# Shaping a minibinder against a bacterial helicase

The surface our binder covers is a patch of beta sheet, with an exposed strand edge, an oily middle and a charged rim. It belongs to a superfamily I DNA and RNA helicase from the Terrabacteria group, possibly just one domain of it.

Here is the target: MAELAPLTWTFIKECPIPNDVASLLLPGEEAKAAYATIRDSAIFTNKRLIVRDAQGLTGKKVEIYTLPYSSIVMWSTENAGSFLDFNAEVELWTKAGHIKVNLKKGVDIRKFDRLIAEAIL

And here is the starting binder, 64 residues long: GRVTQFAPGMTFEDRVQIALLMLKRRGDPSVRRNMRKMLAYNRRKLSPEDYAEFLREVRRRAAQ

Predicted starting complex, target first:
Amino acid sequence: MAELAPLTWTFIKECPIPNDVASLLLPGEEAKAAYATIRDSAIFTNKRLIVRDAQGLTGKKVEIYTLPYSSIVMWSTENAGSFLDFNAEVELWTKAGHIKVNLKKGVDIRKFDRLIAEAIL
Amino acid sequence: GRVTQFAPGMTFEDRVQIALLMLKRRGDPSVRRNMRKMLAYNRRKLSPEDYAEFLREVRRRAAQ
């Protein structure tokens, strides 16, 4: 049966926190880590995951997704294991839906998990 | 290896909604693995009565 594909993000590598992130943050909110994505960046704060993504036919429209950690109900992490699969996978099951995160080779999946787990647990 | 973790404080509605999302995507083996883990977790956390009601509600909404 055909089904709607989940929202999918690909995080390519950890990167310095972008200079323009500070203007997005609330009082008491702190950026903890950032990742380069295919279209822009993702930023873990102490409150939420912010994903900035170029959208549209030309890529000129930039969407900003905010995923509060409190919306995550269940998550799983799986290292790349097959000789044809070089990405690690993260599944987020949230109040807003199913999100799939691909982590490119070299991204520390344990740190990624800790960023989420420390915020939720 | 796969590590699966659950947020504390899931409501009945959270459990049903996640199950429905997983059913929609059950053709994906990764989703089926997550579904087995979610069902096992709910079975441990809920009373037998509440678990039965959870399953009944998922079945009812999936049939709509």

The binder's first strand pairs with the target's edge from V73 to T77, while two helices cover the target's M74 and W93. All structures and binding effects here are model predictions, and experiments could tell a different story. Each variant is built on the best design so far, the incumbent, and compared with it.

## 1. V3T/K24A

With V3T/K24A, the binder's predicted hold on the target tightens. In the binder's strand, threonine keeps valine's backbone pairing with the target's T77 and adds a side-chain hydrogen bond to it. K24, in the first helix, only grazed the target's E3, so alanine gives up little. We carry both forward.

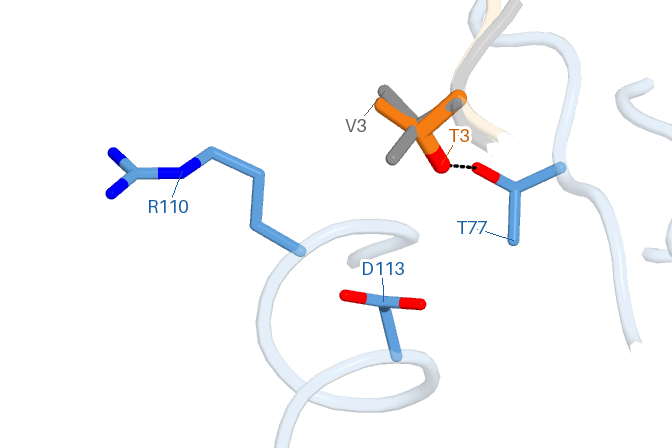
V3T beside T77, R110 and D113, with the old side chain gray, the new one orange and target residues blue. Only one of the repeated predictions is pictured each time, with dashes for its possible hydrogen bonds; only those that persist from model to model count as bonds in the text.

## 2. R2Y/I18L

The model says R2Y/I18L weakens the interface. Tyrosine still lies against the target's E78 but cannot form arginine's salt bridge, while leucine in the first helix touches the same target residues as isoleucine. The lost charge is my suspect, though neither substitution is tested alone.

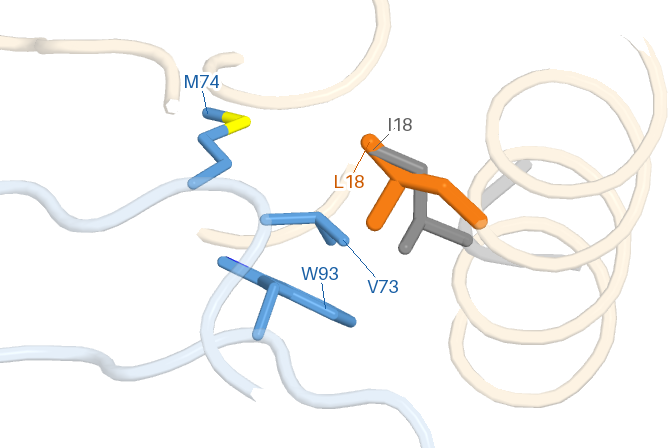
I18L with the target's V73, M74 and W93.

## 3. T3V

T3V lowers predicted affinity. The backbone still pairs with the target's T77, but the side-chain hydrogen bond disappears. This single reversal suggests that the hydroxyl helps in this background, so threonine stays.

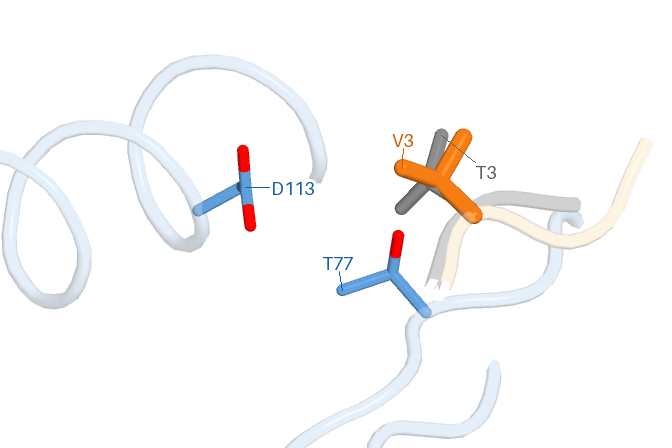
T3V near the target's T77 and D113.

## 4. D14L/S30K

For D14L/S30K, computed affinity is far below the incumbent's. The binder's residue 14 leaves the target's V73 for K95. In the second helix, lysine trades serine's hydrogen bond to the target's E91 for a salt bridge with E89. That new bridge is evidently not enough to rescue the pair.

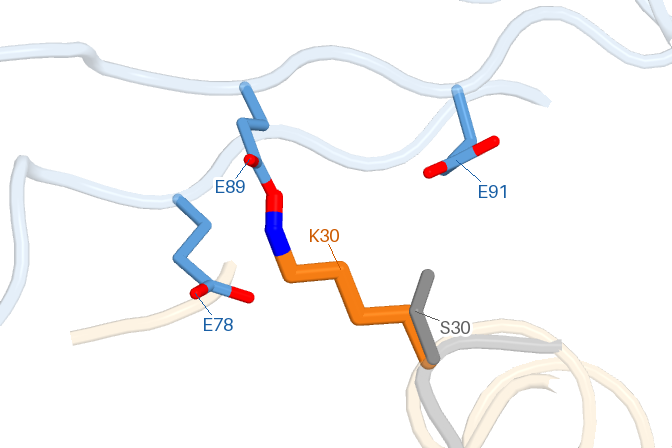
S30K among the target's E78, E89 and E91.

## 5. G1A/T3I/L21M/M22L

With G1A/T3I/L21M/M22L, predicted binding goes down. The binder's tip loses its backbone bond to the target's N79, and isoleucine loses the side-chain bond to T77. The helix substitutions keep their greasy contacts around the target's W93, but the binder's D28 parts from the target's K100. The lost polar links may explain the drop.

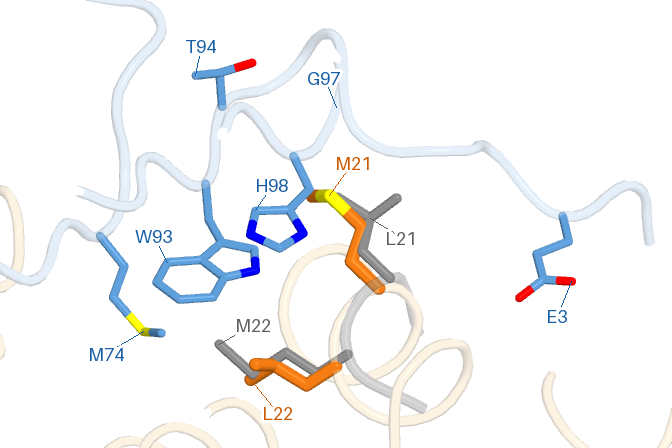
L21M/M22L with the target's M74, W93, G97 and H98.

## 6. A7S/P8I/D14N/N34K

In the model, A7S/P8I/D14N/N34K seems to hurt binding badly. No reliable complex emerges, so we can only read the old contacts. The binder's A7 and D14 touched the target's V73, P8 touched L121, and N34 hydrogen-bonded to S76 and W93. A long, positive lysine may fit that last site poorly.

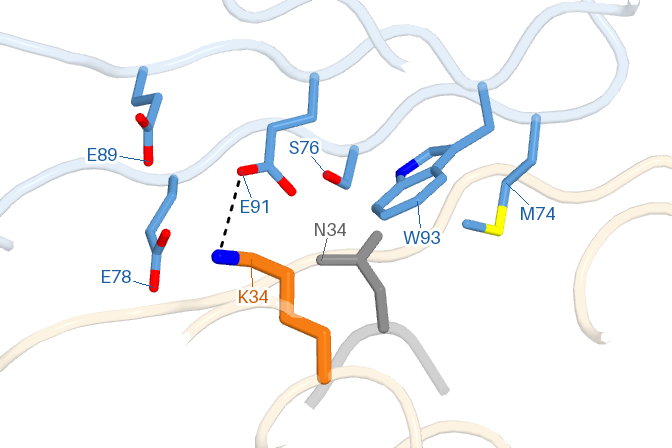
N34K with the target's M74, S76, E91 and W93.

## 7. F6R/A7K/I18L/M38F

With F6R/A7K/I18L/M38F, the predicted hold loosens sharply, and the binder's placement becomes uncertain. All the original side chains rested on the target's V73 or M74. Bringing positive charges onto that oily patch is plausibly costly, but we cannot divide the blame.

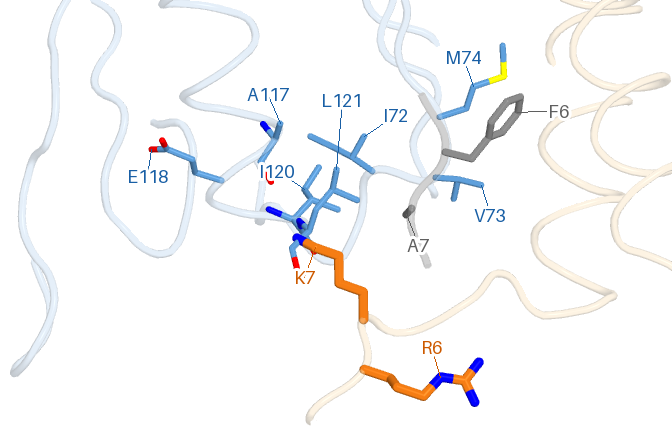
F6R/A7K, laid onto the earlier design's pose, near the target's I72, V73, M74 and I120.

## 8. D14N/M22Y/R25L/N34I

The model says D14N/M22Y/R25L/N34I greatly weakens the interface, and it offers no dependable arrangement. Leucine cannot replace the hydrogen bond from the binder's R25 to the target's L4 backbone, nor can isoleucine replace those of N34. Tyrosine may also crowd the target's M74 and W93, where methionine fitted.

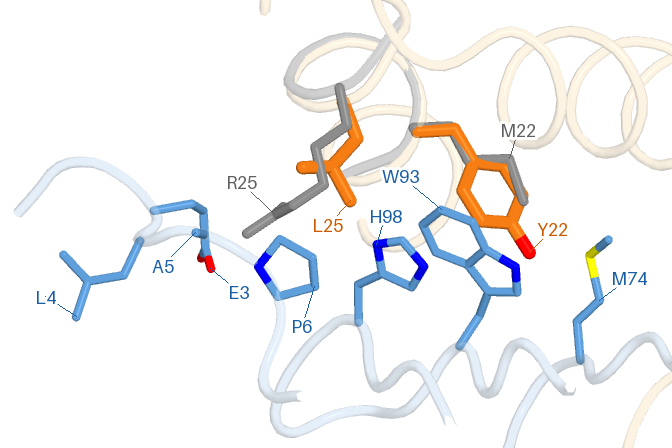
M22Y/R25L, laid onto the earlier design's pose, near the target's L4, P6, M74 and W93.

## 9. A7E

A7E cuts predicted affinity steeply. This loop alanine lay against the target's V73 and bonded to its backbone, and with glutamate the model cannot settle on a docking. I infer that a long, negatively charged side chain suits this hydrophobic corner poorly.

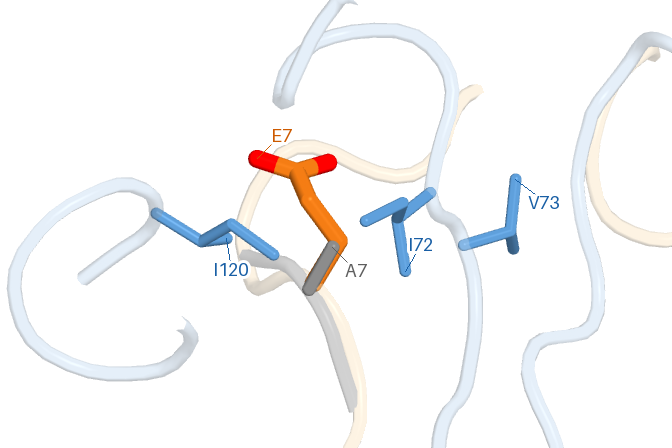
A7E beside the target's I72, V73 and I120.

## 10. R33K

For R33K, computed affinity is lower than the incumbent's. Arginine in the second helix formed a salt bridge with the target's E78, whereas lysine finds no lasting partner. The charge is unchanged, so arginine's reach and broad head probably matter.

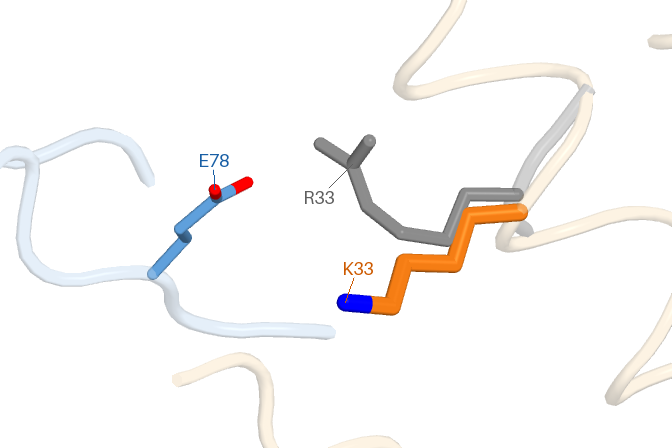
R33K and the target's E78.

## 11. Q5R

With Q5R, predicted binding goes up. This strand position keeps its backbone pairing and side-chain contact with the target's W75, and its hydrogen bond to the target's D113 becomes a salt bridge. Arginine seems well suited, with a long stem for the ring and a charge for the acid. This is our new incumbent.

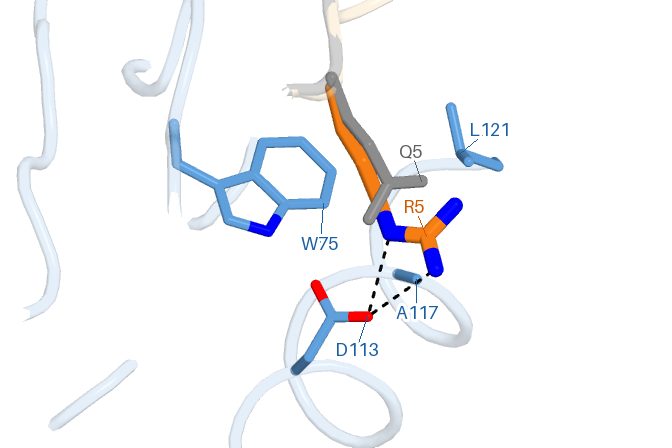
Q5R with the target's W75, D113, A117 and L121.

## 12. G1A/A7I/P8Y/S30P

G1A/A7I/P8Y/S30P looks very damaging to modelled binding, and no trustworthy placement remains. The binder's G1 had bonded to the target's N79, and S30 to E91. Proline removes that serine hydroxyl, while isoleucine and tyrosine add bulk to the loop by the target's V73 and I120. Any of these could contribute.

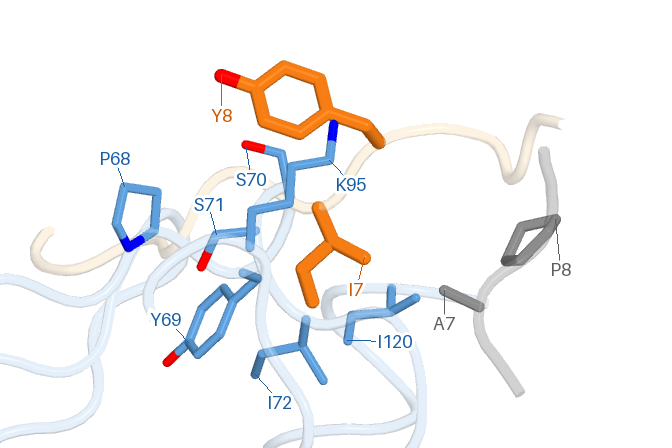
A7I/P8Y, laid onto the earlier design's pose, near the target's S70, I72 and I120.

## 13. T3N/R25W

With T3N/R25W, the predicted hold loosens greatly. Asparagine preserves the strand pairing with the target's T77. Tryptophan spreads over the target's L4, A5, P6 and H98, but gives up arginine's salt bridge to E3 and hydrogen bond to the L4 backbone. Greasy contact may be a poor exchange for those links.

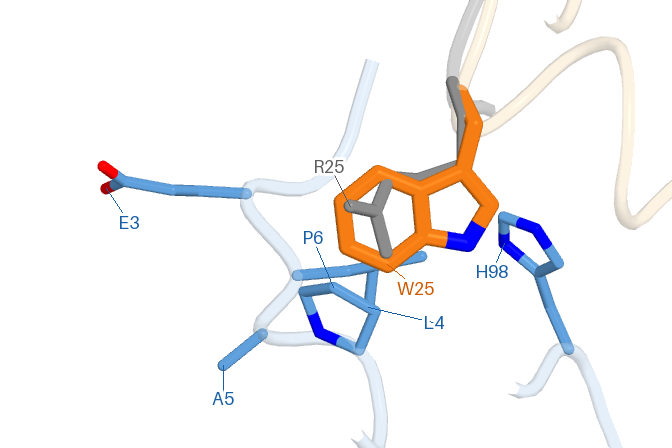
R25W against the target's E3, L4, A5, P6 and H98.

## 14. R25S/M38K

The model says R25S/M38K severely weakens the interface, leaving the docking unresolved. Serine is presumably too short to reach the target's E3 and L4 as arginine did. Lysine, meanwhile, puts a charge where the binder's methionine met the target's M74.

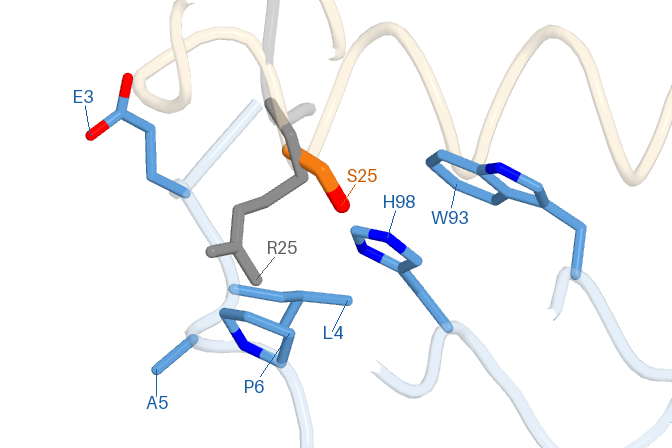
R25S near the target's E3, L4, P6 and H98.

## 15. L21R/P29A

L21R/P29A reduces predicted affinity by a wide margin. Arginine keeps leucine's contacts with the target's W93 and G97 and adds a hydrogen bond to the K95 backbone. The binder's position 29 has no lasting target contact either way. Elsewhere, its N34 loses the bond to W93 and its M38 leaves M74. The substituted residues' own contacts don't explain the fall.

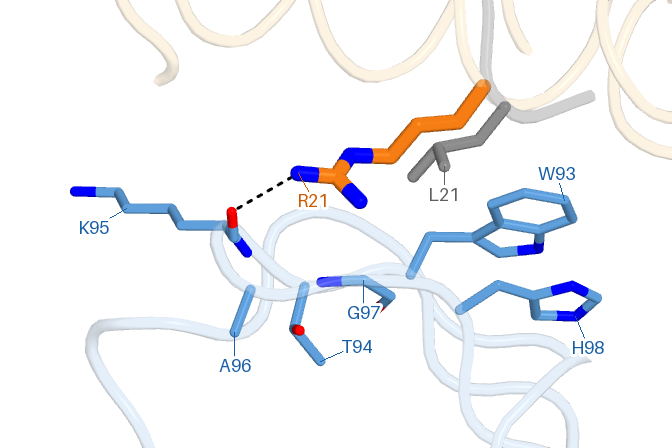
L21R with the target's W93, T94, K95 and G97.

## 16. D14K/L21I

For D14K/L21I, computed affinity is far lower than the incumbent's, with no convincing complex. The charge reverses beside the target's V73, and a beta-branched side chain replaces leucine against W93 and G97. Either could disturb how the first helix sits.

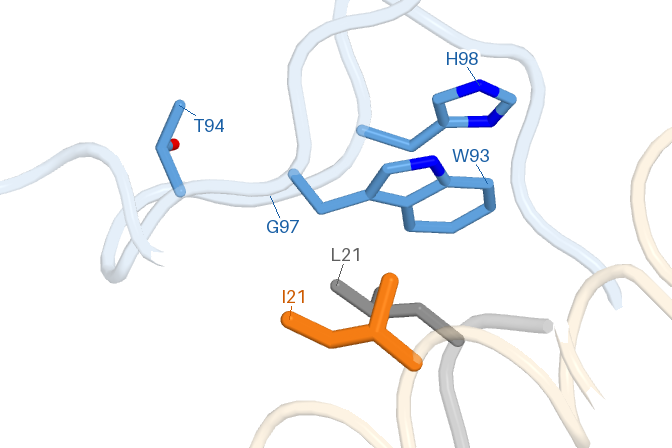
L21I near the target's W93, T94, G97 and H98.

## 17. T3V/A7N/L21R/N34D

With T3V/A7N/L21R/N34D, predicted binding goes up. Threonine's side-chain bond to the target's T77 was already absent in the incumbent, and valine now touches R110. Asparagine keeps the V73 contacts, bonds to the target's I72 backbone and reaches I120. Arginine bonds to the backbone of the target's T94 and K95, while aspartate retains the hydrogen bonds to S76 and W93.

Notice that T3V and L21R both appeared in losing variants, so context seems to matter. No substitution earns the credit alone, and we carry all four forward.

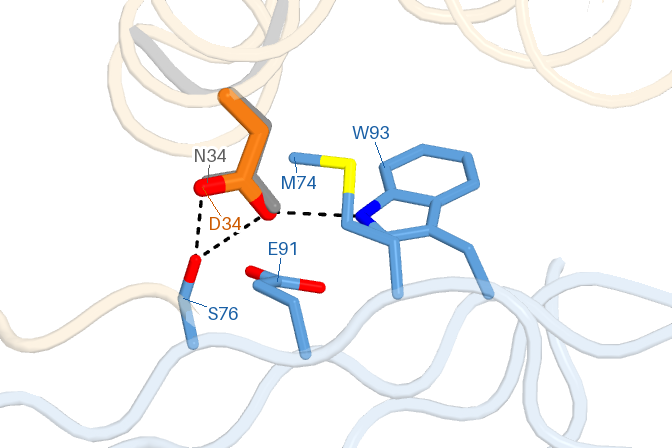
N34D with the target's M74, S76, E91 and W93.

## 18. D34E

D34E seems to hurt binding in the model. Glutamate still touches the target's M74 and bonds to S76, but loses contact with E91 and W93, including the hydrogen bond to the ring. With charge unchanged, the extra carbon probably spoils the fit. Aspartate stays.

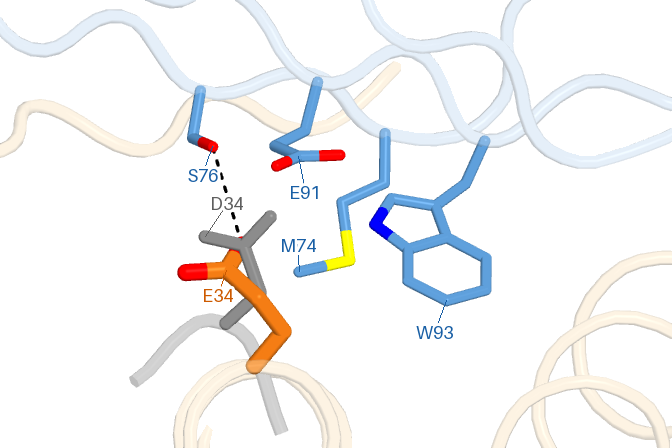
D34E with the target's M74, S76, E91 and W93.

## What this target wants

The best design is variant 17, which carries Q5R/A7N/L21R/K24A/N34D relative to the start and is predicted to bind far better.

Here is its sequence: GRVTRFNPGMTFEDRVQIALRMLARRGDPSVRRDMRKMLAYNRRKLSPEDYAEFLREVRRRAAQ

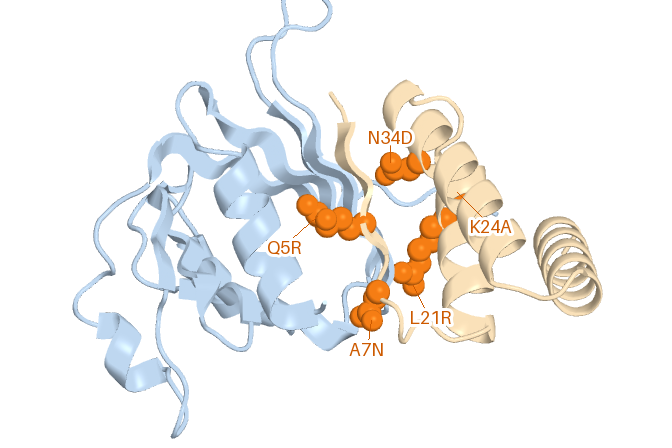
The final complex, with the target pale blue, the binder pale orange and side chains that differ from the start as orange spheres.

The predictions favor a binder whose positions 3, 5 and 7 pair with the backbone of the target's T77, W75 and V73. Behind that strand, the best design keeps hydrophobic F6, I18, M22, V31 and M38 over the target's M74 and W93.

At the rim, they favor arginine at binder position 5 for the target's D113, and at 33 for E78. Arginines at 2 and 25 also look worth keeping, as does D14, though these were only replaced alongside other residues. Position 34 appears to want a short polar side chain, asparagine or aspartate, that reaches both S76 and W93 on the target. Position 7 accommodates neutral alanine or asparagine, while the choices at 3 and 21 seem to depend on context.

The predictions argue against glutamate at 7 or 34 and lysine at 33, and more tentatively against lysine or arginine in place of the hydrophobic residues covering the target's M74.